# Reading the interface between a minibinder and TagF

The binder covers a surface of helices and loops on TagF, a protein associated with the type VI secretion system in Pseudomonadota. This surface mixes exposed leucines, acidic side chains and accessible backbone groups.

Target sequence: MNGFFGKVASLGDFVSRRLPSTFLNPWDACLQAGLQCSRERLGEQWLEVYLCSPIWHFALAAGVCGDSGWAGVMIPSVDRVGRYFPLTLATAGEDVPLLARLERDVLWYGQLERLALSALSEVFSLDAFDEALLALPSPGCWTPASYTHDVSTPARWLDLPDPERIGDGMPQLSAQIDALGLAGHSLFWTEGSPRVAPSIWVGEGLPDGETFADMIGGL

The 68-residue minibinder has an N-terminal loop followed by two helices.

Starting design: HFPFRFPDFLGNPSARRRSMIRIELKIIVLEQLRRNIDDRSEDGRREKETLSRVLDDLRAALDALRAA

Predicted complex (target, then binder):
């Protein structure tokens, strides 16, 4: 079931629907640390960089935010009184290989991001937004992850070389990521923005503050 | 001119079209935010100037995508 968390332009405070504390607690901590680190790094440039930052798509393995896998999008947002904080739309799902989300759920992510962007509208209706979110299908039920490994892999950045071909499958990407079925890892990707090239981040757990600052401002 | 509707029944738009939609929506939101800033203070005036620069950059990026 699709839920959301963050700030929307028509409301004066945080809003959250259908996201359990096992997701919200680590997710909010990640966003708060990332925003603080990016403000410290960017100083007077922070607002310009944040407002130009891209939509990030994500897939979380089980163990990152509780027992479920997660899939969703995150966009830069702001509330009615000008306080900046991202809006996240997400759903719990089966613990499928992270690349299956990226390669096979392109239509679902596209629908989710377009709905997230509509929340920035001046005439936003929370009830209409939430009805549309609940009406969206779930992401695909792919073959569950069956990989086990006893070695942590380093966090890394990869180029997203052809966003147009995501839905066609990307065999070279799979070879570069070692056919991910990594317990406790997350995958973040973007098609870019004026300041951030199309890119992929993969790592254990959620991004740290320095990684988040790179996600907003570029490498 | 709102509520905003996404044409989600048009299939999967091209990457170029998706980028244009993202930039267009950002422009709309940031223009509204800029209009609502109280510019009687130095901080408000600086924030409006920042938003104006961001809007100019986004419009240039949109024009570049249209030309490609």
């Amino acid at each position: 079931m699709n839920g959301f968390f963050g700030k929307v332009a028509s409301l004066g405070d945080f809003v959250s629907r259908r996201l359990p504390s096992t997701f919200l607690n680590p997710w909010d901590a990640c966003l708060q640390a990332g925003l603080q680190c990016s403000r410290e790094r960017l100083g007077e440039q922070w607002l310009e960089v944040y407002l130009c930052s891209p939509i990030w798509h994500f897939a979380l393995a089980a163990g990152v935010c509780g027992d479920s896998g997660w899939a969703g999008v995150m966009i830069p947002s702001v509330d009615r009184v000008g306080r900046y904080f991202p809006l996240t739309l997400a759903t719990a799902g089966e613990d499928v290989p992270l690349l299956a989300r990226l390669e096979r759920d392109v239509l679902w992510y596209g629908q989710l991001e377009r709905l997230a962007l509509s929340a920035l509208s001046e005439v936003f209706s929370l009830d209409a937004f939430d009805e549309a979110l609940l009406a969206l299908p779930s992401p695909g039920c792919w073959t569950p992850a069956s990989y086990t490994h006893d070695v942590s892999t380093p966090a890394r950045w990869l180029d997203l070389p052809d966003p147009e071909r995501i839905g066609d499958g990307m065999p070279q990407l799979s070879a570069q990521i070692d056919a991910l079925g990594l317990a406790g890892h997350s995958l973040f990707w973007t098609e870019g923005s004026p300041r951030v090239a199309p890119s992929i981040w993969v790592g254990e757990g959620l991004p740290d503050g320095e990684t988040f600052a790179d996600m907003i401002g570029g490498l | 001119h709102f509520p905003f509707r996404f044409p989600d029944f048009l299939g999967n738009p091209s990457a170029r079209r998706r980028s244009m939609i993202r930039i267009e929506l950002k422009i709309i939101v940031l223009e509204q935010l800029r209009r609502n800033i109280d510019d009687r203070s130095e901080d408000g005036r600086r924030e409006k100037e920042t938003l104006s620069r961001v809007l100019d950059d986004l419009r240039a990026a949109l024009d570049a995508l249209r030309a490609a």

Every structure and effect on binding described here is a computed estimate, presumably reasonable but never measured. Each candidate makes one substitution in the best design so far and is compared with it.

## I28S

What happens when serine replaces Ile28 in the binder's first helix?

Prediction: The candidate ranks better, and I28S is carried forward. Ile28 has no consistent target partner, and serine only grazes target Glu122. The binder shifts, however: its Phe9 meets target Pro198, and its Asn12 replaces its Ala15 against target Glu164. The gain may come from this repositioning more than from serine's own contact.

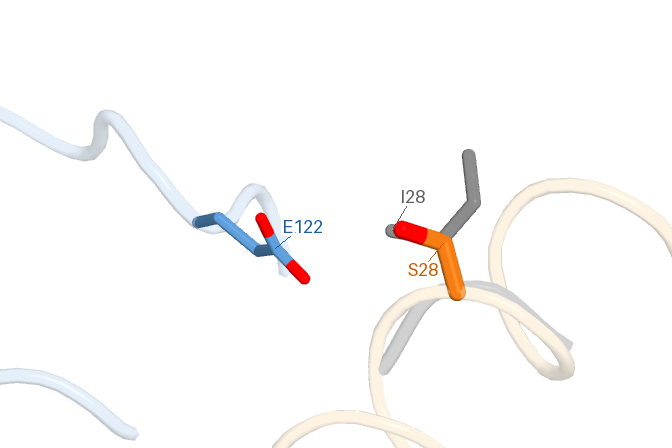
I28S beside target Glu122, with the old side chain gray, the new one orange and the target residue blue. These views use one predicted model apiece and draw its polar contacts as dashes; the description keeps to bonds found in a majority of the models.

## K26L

How does leucine compare with Lys26 in the same helix?

Prediction: Predicted affinity decreases sharply, so lysine stays. Lys26 hydrogen-bonds to the backbone of target Leu51 and Ser53. Leucine lies against target Leu51 and Leu120 but cannot form those bonds, and the binder docks differently. The lysine's amino group probably helps fix the helix in place.

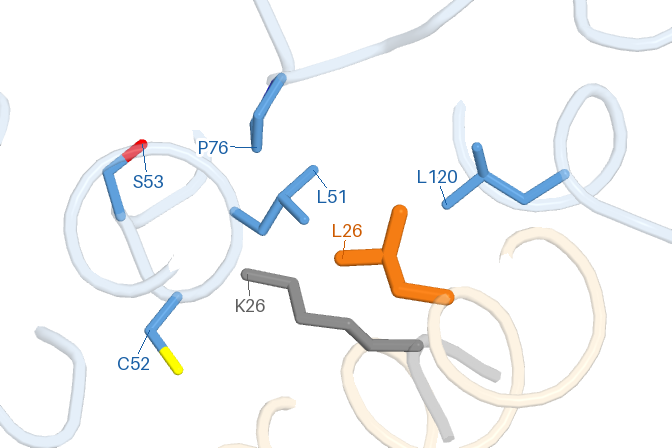
K26L with target Leu51, Cys52, Ser53, Pro76 and Leu120.

## D43S

What follows from changing Asp43, in the binder's second helix, to serine?

Prediction: The ranking is essentially unchanged, and Asp43 is retained. Neither side chain keeps in contact with the target, which may be why removing the charge matters so little.

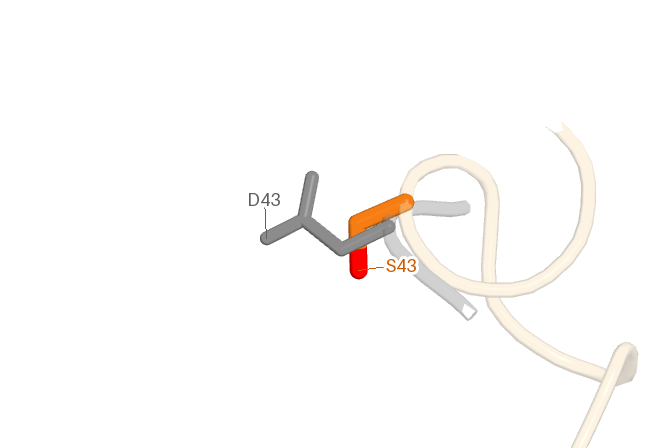
D43S, with no target residue near enough to be drawn.

## L30K

Where does the design land with lysine in place of Leu30 in the first helix?

Prediction: It comes out far behind in the prediction, and leucine is kept. Leu30 rests against target Leu51, whereas the lysine variant cannot be placed reliably on the target. A likely reason is the cost of taking a charged group out of water and into a hydrophobic contact.

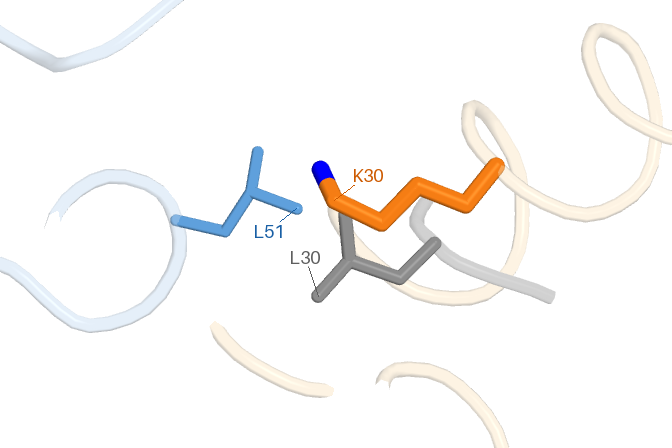
L30K beside target Leu51.

## V29M

What does methionine do in place of the binder's neighboring Val29?

Prediction: Predicted affinity increases, and V29M joins the best design so far. Both side chains touch target Leu120, but the longer, more flexible methionine may fit this nonpolar surface more closely. Elsewhere, binder Asn12 gains a hydrogen bond to target Glu164, which could also contribute.

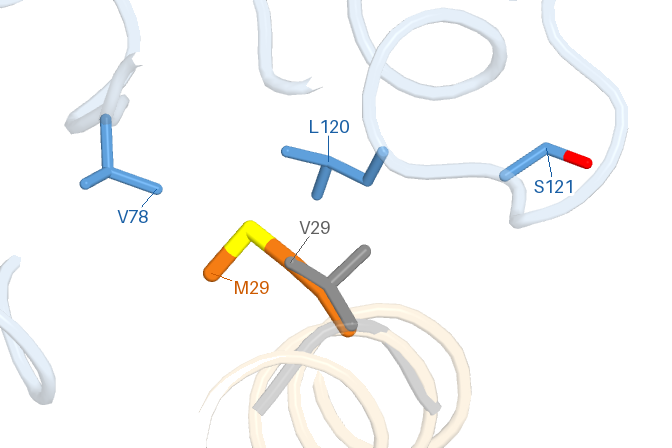
V29M with target Val78, Leu120 and Ser121.

## R18T

How does the binder fare with threonine replacing Arg18, early in its first helix?

Prediction: It ranks far worse, so Arg18 remains. Arginine forms a salt bridge with target Glu191. Short, neutral threonine cannot reproduce that pairing, and no dependable bound arrangement emerges. This suggests that the bridge helps anchor the binder.

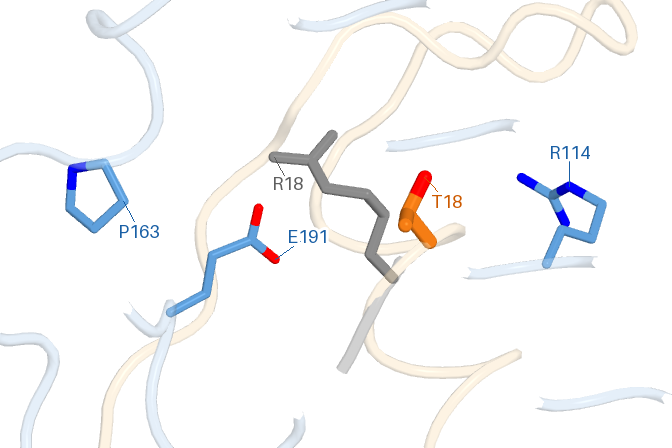
R18T with target Arg114, Pro163 and Glu191.

## R18L

What if the binder's Arg18 becomes leucine?

Prediction: This candidate also falls far behind in the prediction and is set aside. Leucine offers more nonpolar surface than threonine but no charge to pair with target Glu191, and the binder's placement is again uncertain. Hydrophobic bulk apparently cannot stand in for the salt bridge.

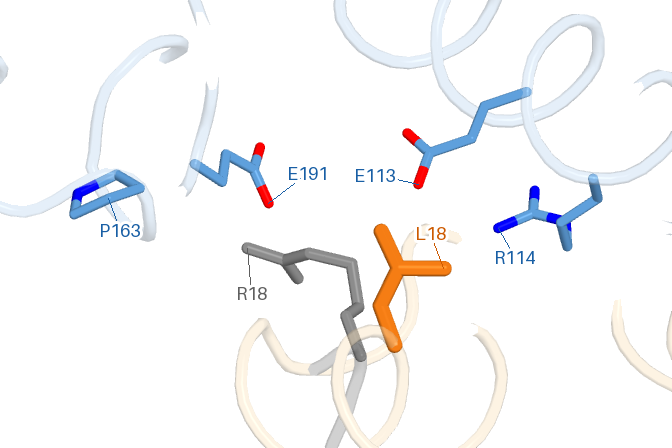
R18L with target Glu113, Arg114, Pro163 and Glu191.

## N12S

What is the effect of shortening Asn12, in the binder's loop, to serine?

Prediction: The two designs rank about level, and Asn12 stays. Asparagine both leans on target Glu164 and hydrogen-bonds to it. Serine gives up the packing but keeps a hydrogen bond, so a smaller polar group seems sufficient.

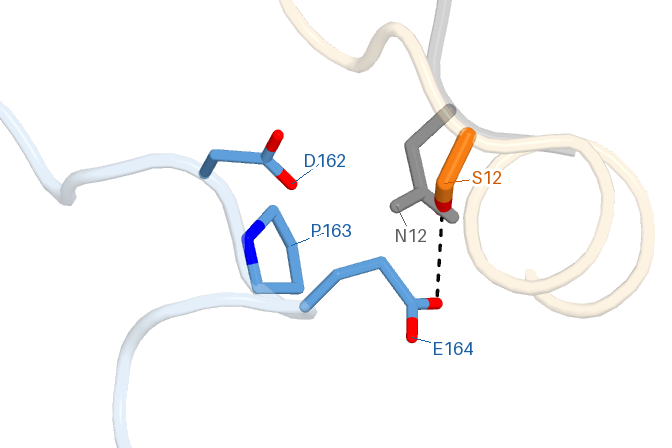
N12S with target Asp162, Pro163 and Glu164.

## F9R

How does arginine compare with Phe9 in the same binder loop?

Prediction: Predicted affinity holds roughly steady, and the substitution is not adopted. The phenylalanine ring nestles among target Leu160, Pro163, Glu191 and Pro198, while arginine finds no lasting partner. The contacts do not explain why losing this packing is tolerated.

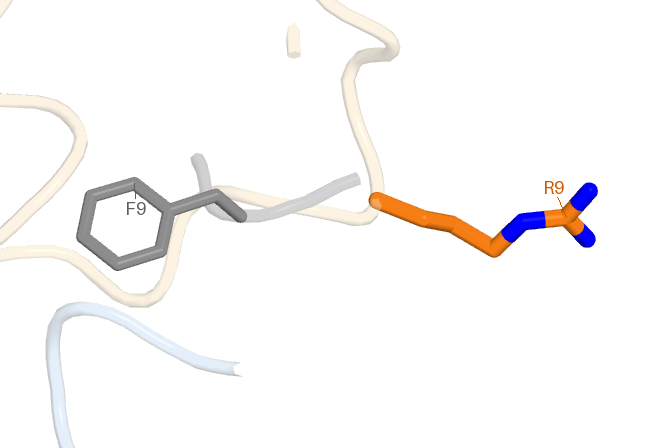
F9R, with the old binder overlaid on the new pose and no target residue close enough to be drawn.

## L25A

What happens when Leu25 in the binder's first helix becomes alanine?

Prediction: The candidate comes out ahead in the prediction and becomes the best design so far. Alanine still touches target Leu117, as leucine does. Binder Met29 now reaches target Val78, although binder Asn12 loses its hydrogen bond to target Glu164. Removing leucine's branched side chain may let the neighboring part of the helix settle more comfortably.

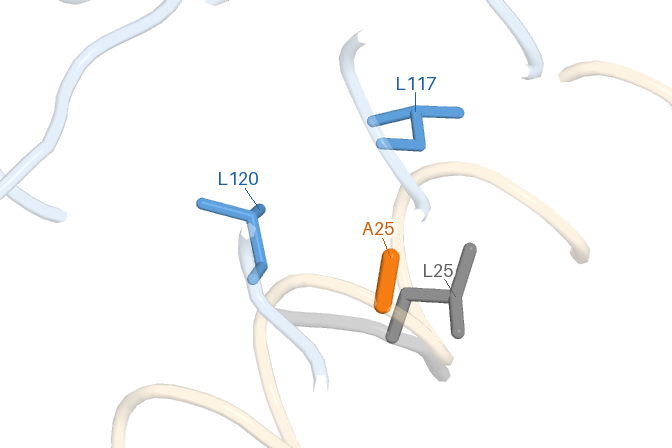
L25A with target Leu117 and Leu120.

## Q32L

Farther along that helix, what comes of exchanging Gln32 for leucine?

Prediction: The ranking hardly moves, so glutamine is retained. Leucine preserves glutamine's contact with target Glu122 and adds target Ala9 and Ser10, while binder Met29 picks up target Ser77. These partners are mostly polar, so covering them with nonpolar side chains may bring little benefit.

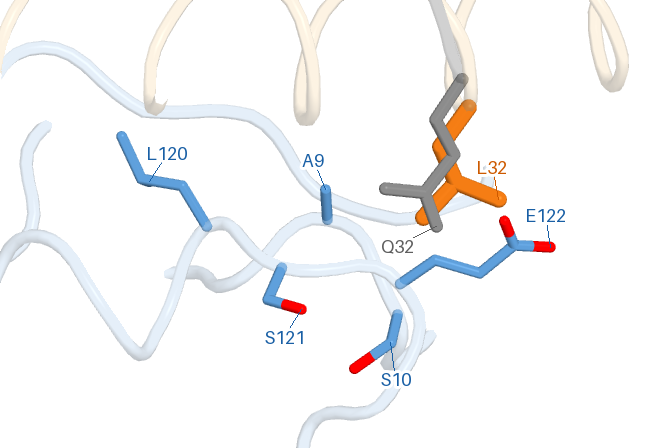
Q32L with target Ala9, Ser10, Leu120, Ser121 and Glu122.

## Q32M

How does methionine perform in place of the binder's Gln32?

Prediction: It finishes about even in the prediction, and Gln32 again stays. Methionine keeps the contact with target Glu122 and extends to target Ala9. As with leucine, touching more of the target brings no clear gain, which suggests a permissive position.

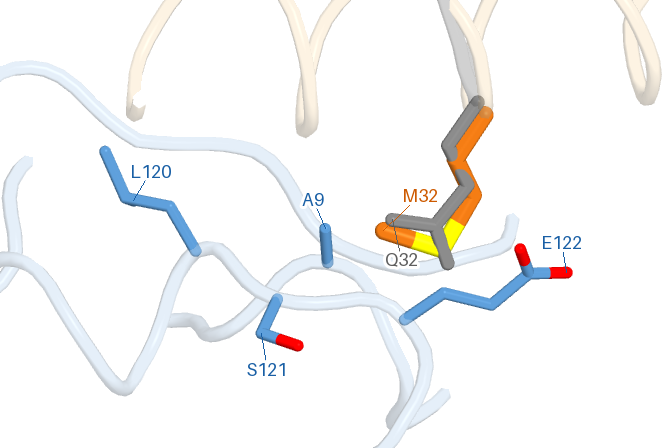
Q32M with target Ala9, Leu120, Ser121 and Glu122.

## E47I

What results when isoleucine replaces Glu47 in the binder's second helix?

Prediction: There is a large decrease in predicted affinity, and Glu47 is kept. Glutamate hydrogen-bonds to target Tyr84, whereas isoleucine sits against target Leu47, Val78 and Gly82. The binder shifts, and its Arg18 loses the salt bridge to target Glu191. The new nonpolar contacts seem unable to make up for the lost polar ones.

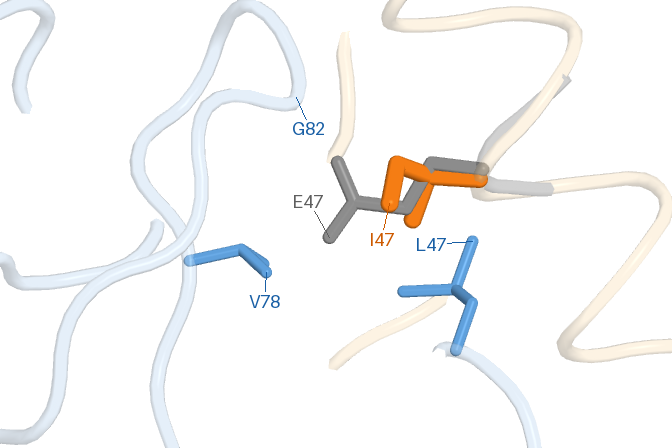
E47I with target Leu47, Val78 and Gly82, the old binder overlaid on the new pose.

## R22A

Where does the design stand with alanine replacing Arg22 in the first helix?

Prediction: It ranks much worse, so arginine remains. Arg22 lies against target Ile55 and forms salt bridges with target Glu113 and Glu191. Alanine touches only target Leu117. The binder's loop makes new contacts elsewhere, but these apparently cannot offset the missing charge pairing.

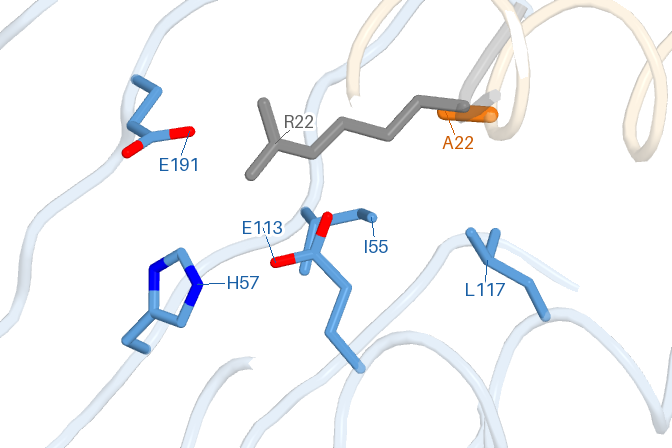
R22A with target Ile55, His57, Glu113, Leu117 and Glu191.

## S19Q

What is the effect of lengthening Ser19, in the same helix, to glutamine?

Prediction: Predicted affinity increases, and S19Q is carried forward. Serine has no regular target contact, while glutamine hydrogen-bonds to the backbone of target Glu191 and Gly192. Its extra length probably brings a polar group within range of this loop. Binder Asn12 also regains its hydrogen bond to target Glu164, though binder Arg53 loses a salt bridge to target Glu48.

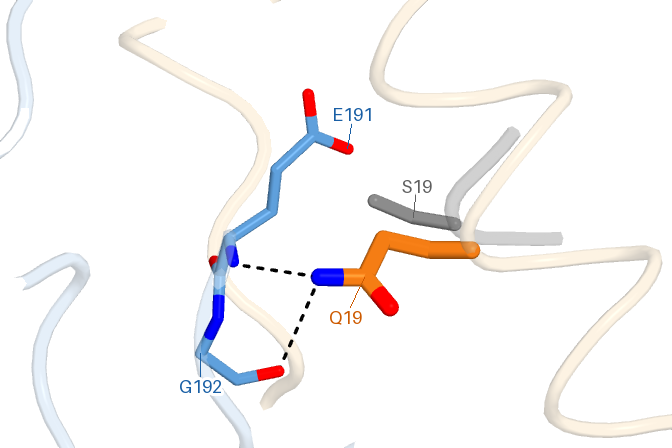
S19Q with target Glu191 and Gly192.

## R18N

With Gln19 in the binder, how does asparagine compare with its Arg18?

Prediction: The candidate ranks worse, and Arg18 is retained. Asparagine only brushes target Arg114 and Glu191, and the salt bridge disappears. Binder Phe9 also loses contact with target Asp162. The setback is smaller than with threonine or leucine, but the surrounding design has changed, so the difference cannot be assigned to asparagine alone.

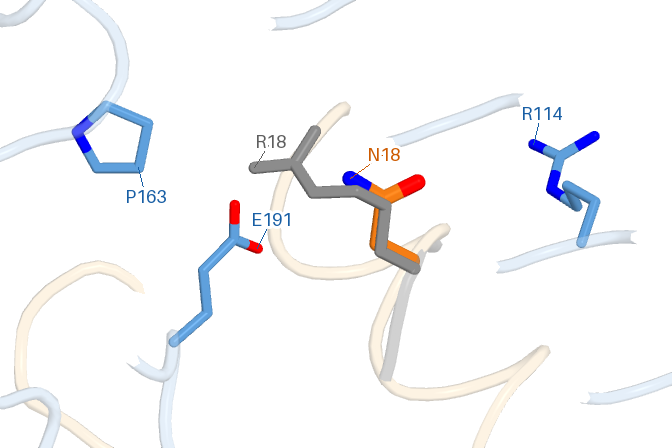
R18N with target Arg114, Pro163 and Glu191.

## A25M

What happens when the binder's Ala25 becomes methionine?

Prediction: Predicted affinity is about the same, and alanine stays. Methionine keeps the contact with target Leu117 and adds target Leu120 and Ser121, while binder Phe2 parts from target Pro194 and Arg195. Since a long side chain is tolerated, alanine's earlier advantage over leucine may reflect shape more than size.

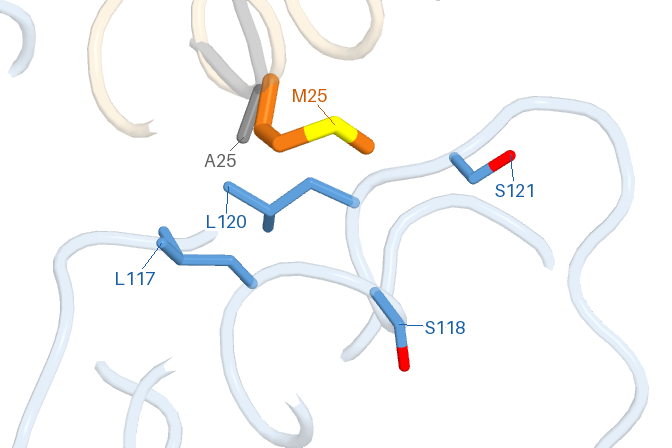
A25M with target Leu117, Ser118, Leu120 and Ser121.

## S19Q, L25A, I28S and V29M together

The best design overall carries these four substitutions. It ranks far better than the starting design, and its interface is predicted with confidence.

Final design: HFPFRFPDFLGNPSARRRQMIRIEAKISMLEQLRRNIDDRSEDGRREKETLSRVLDDLRAALDALRAA

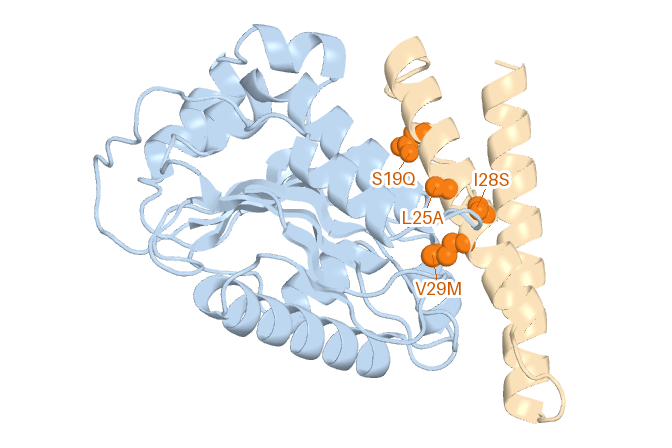
The whole final complex, with the target pale blue, the binder pale orange and the side chains changed by S19Q, L25A, I28S and V29M as orange spheres.

## What TagF wants from a binder

The predictions favor long, positively charged side chains at binder positions 18 and 22, where arginines meet the acidic patch formed by target Glu113 and Glu191. They also favor hydrogen-bonding side chains with enough reach: binder Gln19 and Lys26 for the target's backbone, and binder Glu47 for target Tyr84.

Amid these polar anchors, the preferred contacts are nonpolar. Binder Leu30 covers target Leu51, and binder Met29 spans target Ser77, Val78 and Leu120. At binder position 25, facing target Leu117, alanine ranks above leucine, and methionine does about as well as alanine. Serine is favored over isoleucine at position 28, perhaps through its effect on how the binder sits.

The predictions argue against removing either arginine's charge, making binder positions 26 or 47 hydrophobic, or placing lysine at position 30. Binder positions 9, 12, 32 and 43 tolerate the substitutions tried. Extra contact alone is a poor guide to predicted affinity on this surface, especially when it costs a salt bridge or hydrogen bond.